The target is a phosphoglycerate mutase family 2 protein from Geomicrobium. Its site for the binder is a pocket lined with arginines and histidines, bordered by loops and helices that carry aromatic side chains.

Target sequence: MSTSCYFIRHAHATYSDDERNRSLSSVGRIQSEAIAKQFESIKVDQIVSSPYHRAIQTIKPLAKQKGLSVQLEDAFRERESGLGFEPNFEEKIKALWENPDLYYGSGESNGQAQRRGQAATKQLIEAHENKSIVIATHGNLLTLILSTYDPSFTFESWRMMPMPAIYKVIVSKTQVEIKAIDLS

Starting minibinder, 70 residues: MKKLIKKLRKKARKKVREEDASKVDESIPSFDKLFDKRAKEMLDKGLMPGPNLKNALKIGEEVRFFLRAG

In silico complex, binder last:
């Protein structure tokens, strides 16, 4: 008895101050089609996404291919850093990873983001015994969720993560297996 | 504004493109906007006393990391 969760970091997106609504780039749209192709022979029972537009766009070709609607889950939105483009941005992001309780301004800590992502993941797993779920989300949050199963996922894991990236997480009663899936 | 800053921006942008072969030209407007904002800030505060390739490449790396972090 197991649940397969395919976590997807959204494809390449253009920058905009409108974090919720910024869109995939031209390359990102091509990558979204490649994701659908990767899943042609893979069973998918449900598709869940962050409500952020770039995440929805990333799995929309897959949803069409499978004839599935996209269920929005706010808990899979990106970790809000509380930072804009400012001096020492990378060092400040690394500090969030070094101290899970640290937050800036009106942002959230990595611990807060991890807890909401972990809770939503747990609920999906409990509701989908012997099913396969696709979850579209973001780089920081995905890495935080993976670290709840495997503590070797760290700041460097996030920094090196491709965009898009696919991680298959198989959860059974006795173990959790994590496998990165290549988009070739 | 200044021709020299624009030249340094182009050098910093070229390094980002060469290191990220999957990056598309659609990121160039965002790179240039953020680069110019940071360069103007440093000039206004007297933190960049003249054209300096090291500072331009550092700004470029900061912009690249920020754009990839989302």
């Amino acid at each position: 008895m197991s649940t397969s969760c395919y976590f997807i970091r959204h494809a390449h997106a253009t920058y905009s101050d409108d974090e919720r609504n910024r869109s995939l780039s031209s390359v990102g749209r091509i990558q979204s089609e490649a994701i659908a192709k990767q899943f042609e022979s893979i069973k998918v029972d449900q598709i869940v996404s962050s409500p952020y537009h770039r995440a929805i766009q990333t799995i929309k070709p897959l949803a069409k291919q499978k004839g599935l609607s996209v269920q929005l889950e706010d808990a899979f939105r990106e970790r809000e850093s509380g930072l804009g483009f400012e001096p020492n941005f990378e060092e400040k992001i690394k500090a969030l990873w070094e101290n899970p309780d640290l937050y800036y301004g009106s942002g959230e800590s990595n611990g807060q983001a991890q807890r909401r992502g972990q809770a939503a993941t747990k609920q999906l797993i409990e509701a989908h015994e012997n099913k396969s779920i696709v979850i579209a989300t973001h780089g920081n949050l995905l890495t935080l969720i993976l670290s709840t199963y495997d503590p070797s996922f760290t700041f460097e894991s996030w920094r090196m993560m491709p965009m898009p990236a696919i991680y298959k997480v198989i959860v059974s009663k006795t173990q959790v297996e994590i496998k990165a899936i290549d988009l070739s | 504004m200044k021709k020299l800053i624009k030249k340094l921006r182009k050098k910093a942008r070229k390094k980002v493109r060469e290191e990220d072969a999957s990056k598309v030209d659609e990121s160039i407007p965002s790179f240039d906007k953020l680069f110019d904002k940071r360069a103007k800030e440093m000039l206004d505060k007297g933190l960049m006393p003249g054209p300096n390739l090291k500072n331009a490449l550092k700004i470029g790396e900061e912009v690249r990391f920020f754009l990839r972090a989302g």

The binder's second helix lies along target Tyr15, Ser26 and Phe85. Its third helix meets target Phe85, Phe89 and Trp158, and its tail reaches into the pocket. All structures and effects on binding are computed estimates, untested by experiment.

## Round 1

E26S+S27N+L34I alters the second helix. Binder Glu26 hydrogen-bonds to target Ser26, Ser27 grazes target His12, and Leu34 rests on target Phe85. The model suggests that these substitutions leave affinity lower than before. The variant has no reliable placement, though lost Glu26 bonds may contribute. The starting design remains the current lead.

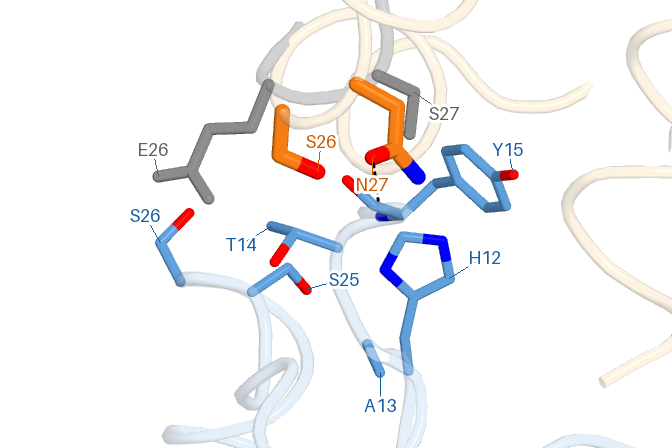
E26S and S27N near target His12, Ser25 and Ser26, with old side chains gray, new ones orange and target residues blue. Here and below, any dashes link polar atoms that lie close in one sampled model; the text follows the consensus of the predictions, so the two can differ.

## Round 2

F66V+A69S+G70S changes binder Phe66, nestled against target Tyr15, Gly84, Phe85 and Phe89; Ala69, against target Phe89 and Trp158; and Gly70, whose backbone bonds to target His10 and Arg22. Following these substitutions, the binder is predicted to bind far more weakly. No clear pose emerges, perhaps partly because valine cannot fill the ring's space.

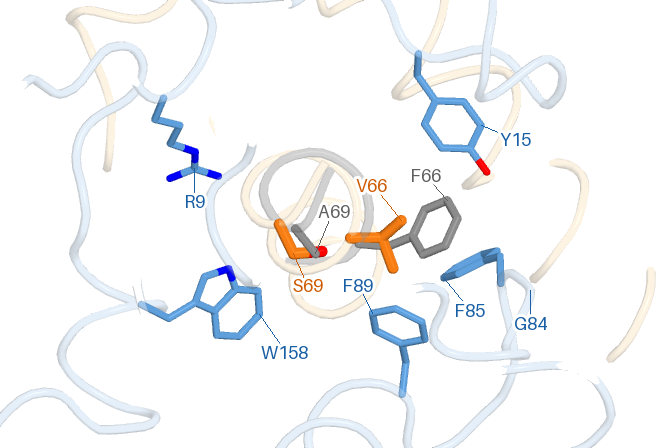
A69S and F66V among target Tyr15, Phe85, Phe89 and Trp158.

## Round 3

F65Y+F66L replaces the binder's adjacent phenylalanines, of which Phe65 contacts target Phe89, Glu90, Trp158 and Arg159. The computed outcome is a large loss of binding, with no dependable pose. A hydroxyl may be costly to bury, and leucine lacks a flat aromatic face.

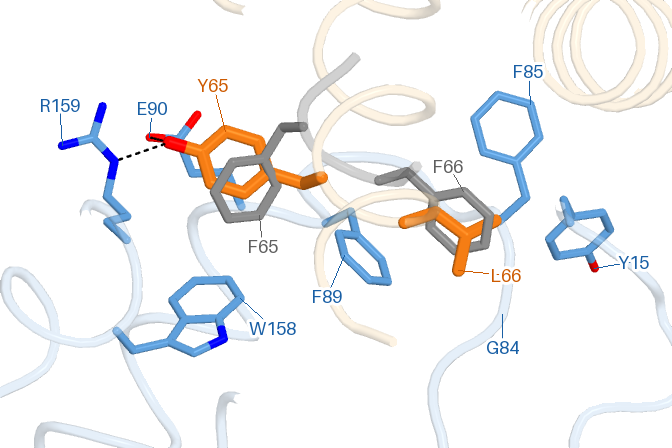
F65Y and F66L with target Tyr15, Phe85, Phe89 and Trp158.

## Round 4

K37E+A69L changes binder Lys37, which skims target Phe85, and Ala69, tucked against target Phe89 and Trp158. With this pair, the complex is expected to be less stable. Its geometry is uncertain, but leucine may crowd a space suited to a methyl group.

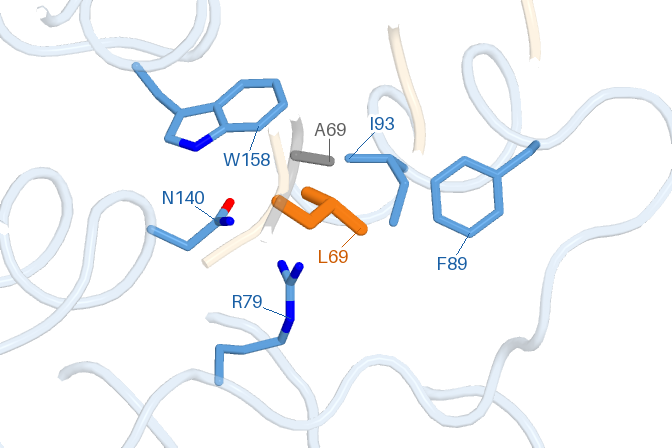
A69L beside target Phe89, Asn140 and Trp158.

## Round 5

E62K+F65M replaces binder Glu62, at the edge of target Phe85, and the Phe65 ring beside target Trp158. The variant is modelled as strongly affinity-reducing and finds no settled position. Either the charge reversal or the exchange of a rigid ring for a flexible chain could be responsible.

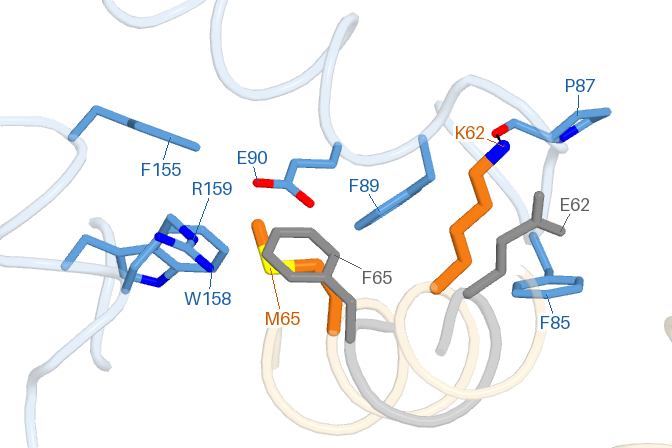
F65M and E62K near target Phe85, Phe89, Trp158 and Arg159.

## Round 6

F65H+A69I changes both binder residues that lean on target Phe89 and Trp158 together. In the prediction, it renders the binder less sticky. Without a trustworthy pose, histidine's polarity and isoleucine's bulk are only plausible causes.

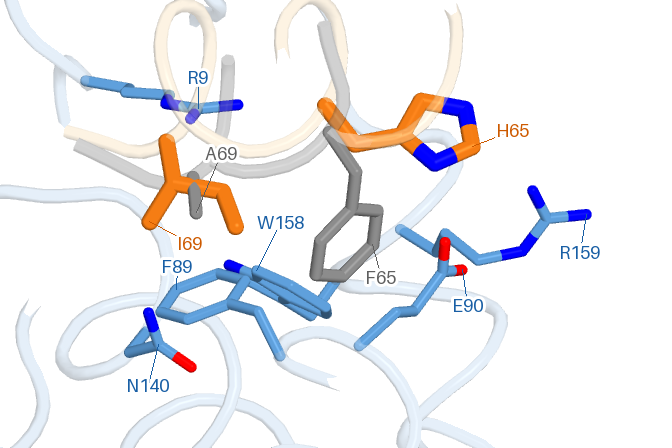
F65H and A69I with target Phe89, Asn140 and Trp158.

## Round 7

M48P+G70D changes binder Met48, a loop residue with no lasting target contact, and the terminal Gly70, which bonds through its backbone to target His10 and Arg22. The model suggests higher affinity, and this becomes the current lead.

Asp70 forms salt bridges with target Arg22 and Arg54 and a backbone hydrogen bond with target Gly139. An added carboxylate in this basic pocket probably outweighs repulsion from nearby target Glu19, although M48P may share the credit.

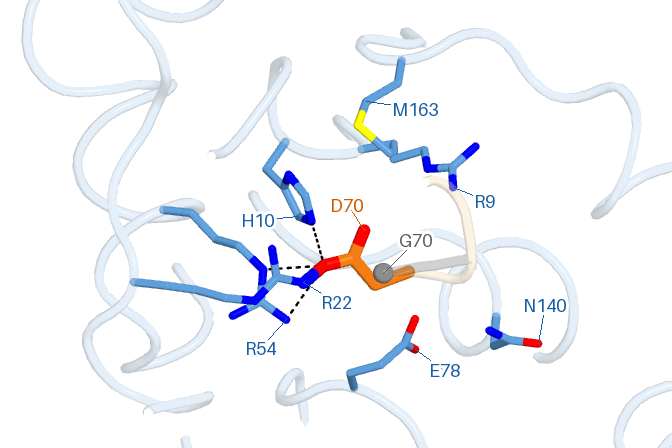
G70D among target Arg9, His10, Arg22 and Arg54.

## Round 8

F66Y+A69I enlarges binder Phe66, amid the target's aromatic rings, and Ala69, whose backbone now also bonds to target Asn140. Following this pair, predicted binding is much weaker, and no convincing pose is found. Both positions may be too enclosed for extra atoms.

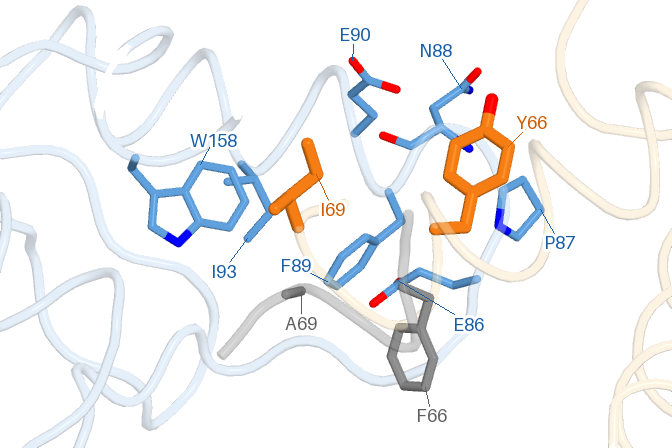
A69I and F66Y, laid onto the earlier design's pose, near target Phe89, Ile93 and Trp158.

## Round 9

K23F+P48E+P49D alters the binder's loops. Lys23 brushes target His12, while neither proline keeps a target contact. The computed outcome is a gain in binding, and all three substitutions carry forward.

None of the new residues touches the target steadily, though binder Ser30 gains a hydrogen bond to the backbone of target Tyr15. The contacts offer no direct explanation; loop shape or overall charge may matter.

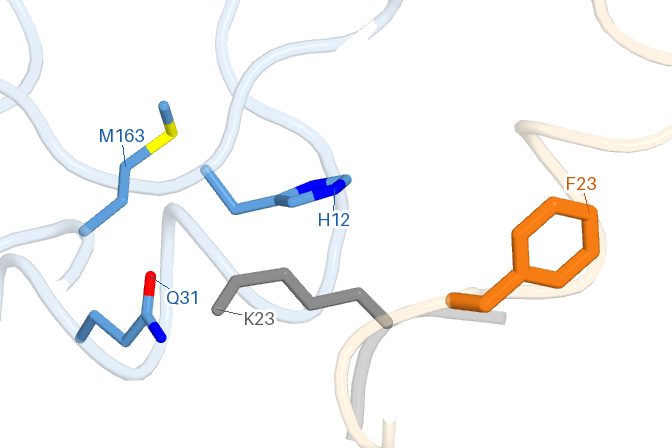
K23F with target His12, Gln31 and Met163.

## Round 10

E26K+L34N replaces binder Glu26, bonded to target Ser26, and Leu34, on target Phe85. Assuming the binder acquires both, the complex is expected to be far less stable. No firm pose results. Lysine cannot accept hydrogen bonds as glutamate does, and polar asparagine likely suits the ring poorly.

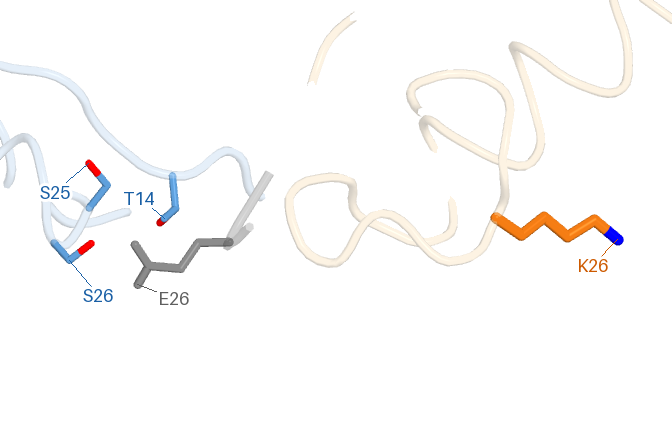
E26K, laid onto the earlier design's pose, near target Thr14, Ser25 and Ser26.

## Round 11

E26N+L34I revisits the same partners of target Ser26 and Phe85. The variant is predicted to reduce affinity and is dropped.

Binder Asn26 bonds to target Ser26 and Val27, and Ile34 reaches target Tyr15 as well as Phe85. Other contacts appear too, but binder Ser30 loses its hold on Tyr15. That loss or the missing carboxylate may outweigh the additions.

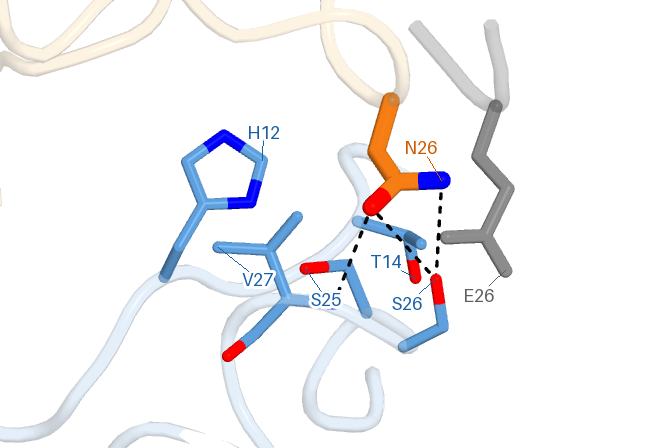
E26N beside target Ser25, Ser26 and Val27.

## Round 12

E48A+K54E changes binder Glu48 in a loop and Lys54 in the third helix, neither in sustained contact with the target. It leaves the modelled binder about as sticky as before. The new residues also stay off the interface, which fits the result, and the current lead stands.

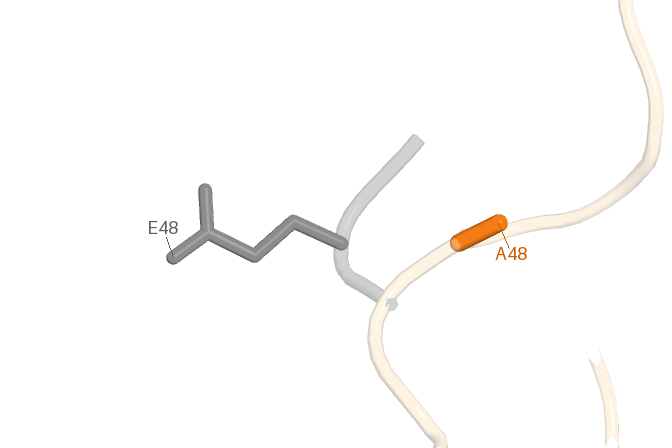
E48A, with no target residue close enough to draw.

## Round 13

P29E+V63I+D70Y changes binder Pro29, which has no steady partner; Val63, on target Phe85; and Asp70, paired with target Arg22 and Arg54. The model suggests that affinity stays roughly where it was, so the current lead is kept.

Ile63 retains the Phe85 contact. Tyr70 gives up the salt bridges but lies against target Phe89 and hydrogen-bonds to target Ser81 and Leu83, while its backbone engages His10 and Arg54. These contacts may compensate for the lost charge.

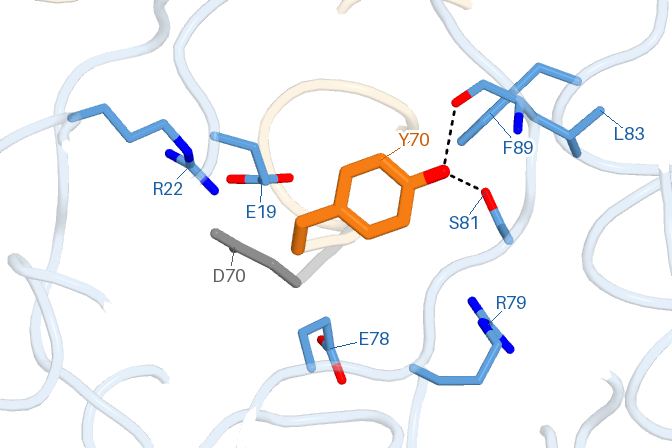
D70Y among target Arg22, Ser81, Leu83 and Phe89.

## Round 14

F65E+F66L removes both binder rings from the aromatic patch, where Phe65 now also reaches target Ile93 and Phe155. Following this change, the binder is predicted to bind far more weakly and cannot be placed reliably. A carboxylate among hydrophobic residues and beside target Glu90 probably compounds the lost packing.

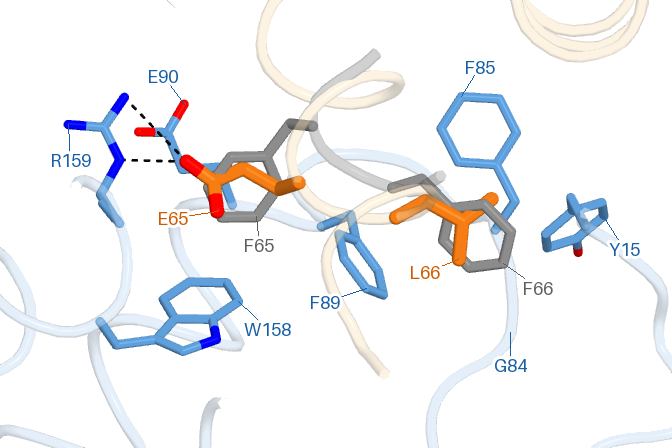
F65E and F66L near target Phe85, Phe89, Glu90 and Trp158.

## Round 15

S30R+R38N+D70Q replaces binder Ser30, bonded to target Tyr15; Arg38, against target Phe85; and the salt-bridging Asp70. The modelled outcome is a large loss of binding.

Arg30 and Asn38 still touch their rings, but the bond to Tyr15 disappears, as does the one from binder Ala69 to target Asn140. Neutral Gln70 contacts Tyr15 and forms no salt bridges. The losses likely add up.

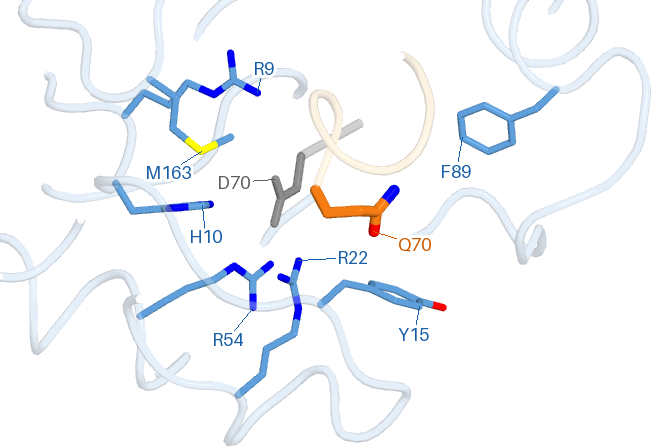
D70Q with target His10, Tyr15, Arg22 and Arg54.

## Round 16

L34M+D70R changes binder Leu34, on target Phe85, and reverses the charge facing target Arg22 and Arg54. With both in place, the complex is expected to be less stable.

Met34 touches target Tyr15 and Phe85. Arg70 pairs with target Glu19 but sits near the positive Arg22, and binder Ser30 and Ala69 lose their hydrogen bonds. The new salt bridge apparently does not repay these costs.

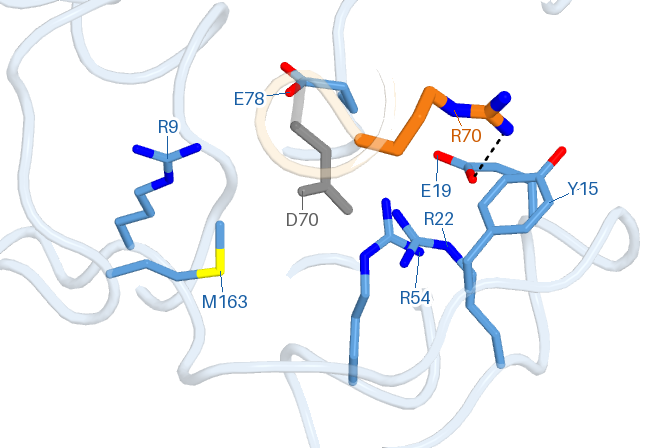
D70R near target Tyr15, Glu19, Arg22 and Arg54.

## Round 17

V24S+E26D shrinks binder Val24, against target Val27, and Glu26, bonded to target Ser26. The variant is computed to be roughly affinity-neutral and is not carried forward.

Ser24 only grazes Val27, while Asp26 keeps the Ser26 bonds and adds one to the Val27 backbone. Either acid seems able to serve here.

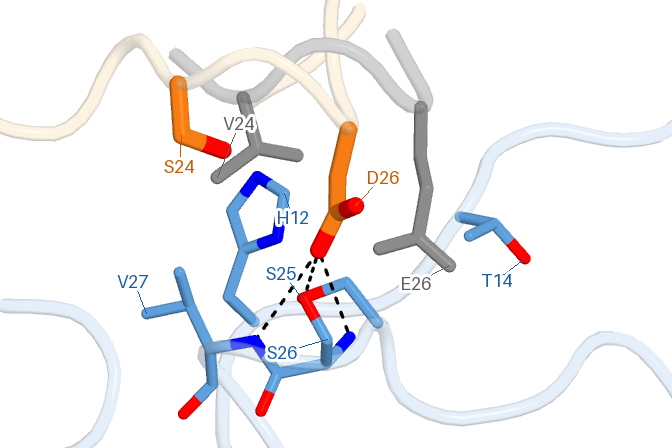
E26D and V24S beside target Ser25, Ser26 and Val27.

## Round 18

S27D+D44E changes binder Ser27, lightly touching target His12, and Asp44, which has no persistent contact. The pair renders the binder stickier in the model and is kept.

Asp27 hydrogen-bonds to His12. Binder Val24 also settles against His12 and Arg68 against target Met163, although Ser30 loses its bond to target Tyr15. Since Glu44 remains off the interface, Asp27 is the likelier contributor, but neither is tested alone.

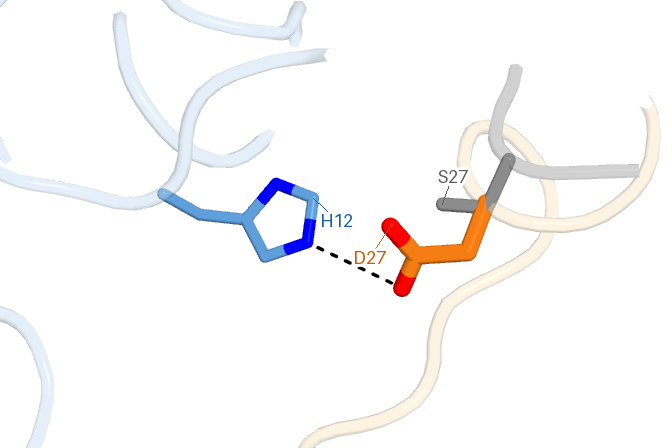
S27D beside target His12.

## What the predictions favor

The best design comes from round 18 and carries K23F+S27D+D44E+M48E+P49D+G70D. It is predicted to bind far better than the start, with a confidently modelled interface.

Final sequence: MKKLIKKLRKKARKKVREEDASFVDEDIPSFDKLFDKRAKEMLEKGLEDGPNLKNALKIGEEVRFFLRAD

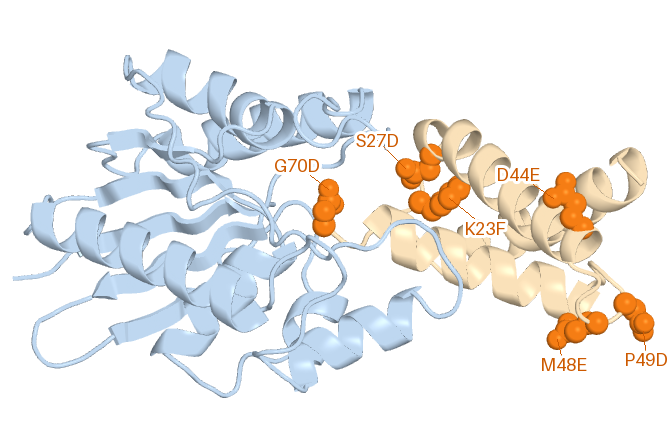
The final complex, with the target pale blue, the binder pale orange and side chains that differ from the start as orange spheres.

The predictions favor phenylalanines at binder positions 65 and 66 and a small alanine at 69, fitted against target Tyr15, Phe85, Phe89 and Trp158. Every variant altering these fares worse, as does every variant replacing binder Leu34, though always alongside other substitutions.

At binder position 70 they favor aspartate, facing target Arg22 and Arg54, with tyrosine a possible alternative. Along the second helix they favor an acid at 26 for target Ser26, aspartate at 27 for target His12, and serine retained at 30 beside target Tyr15. The loop substitutions at 23, 48 and 49 accompany a predicted gain without a clear mechanism.

They argue against polar or nonaromatic replacements at 65 and 66, extra bulk at 69, glutamine or arginine at 70, and removing the acid at 26.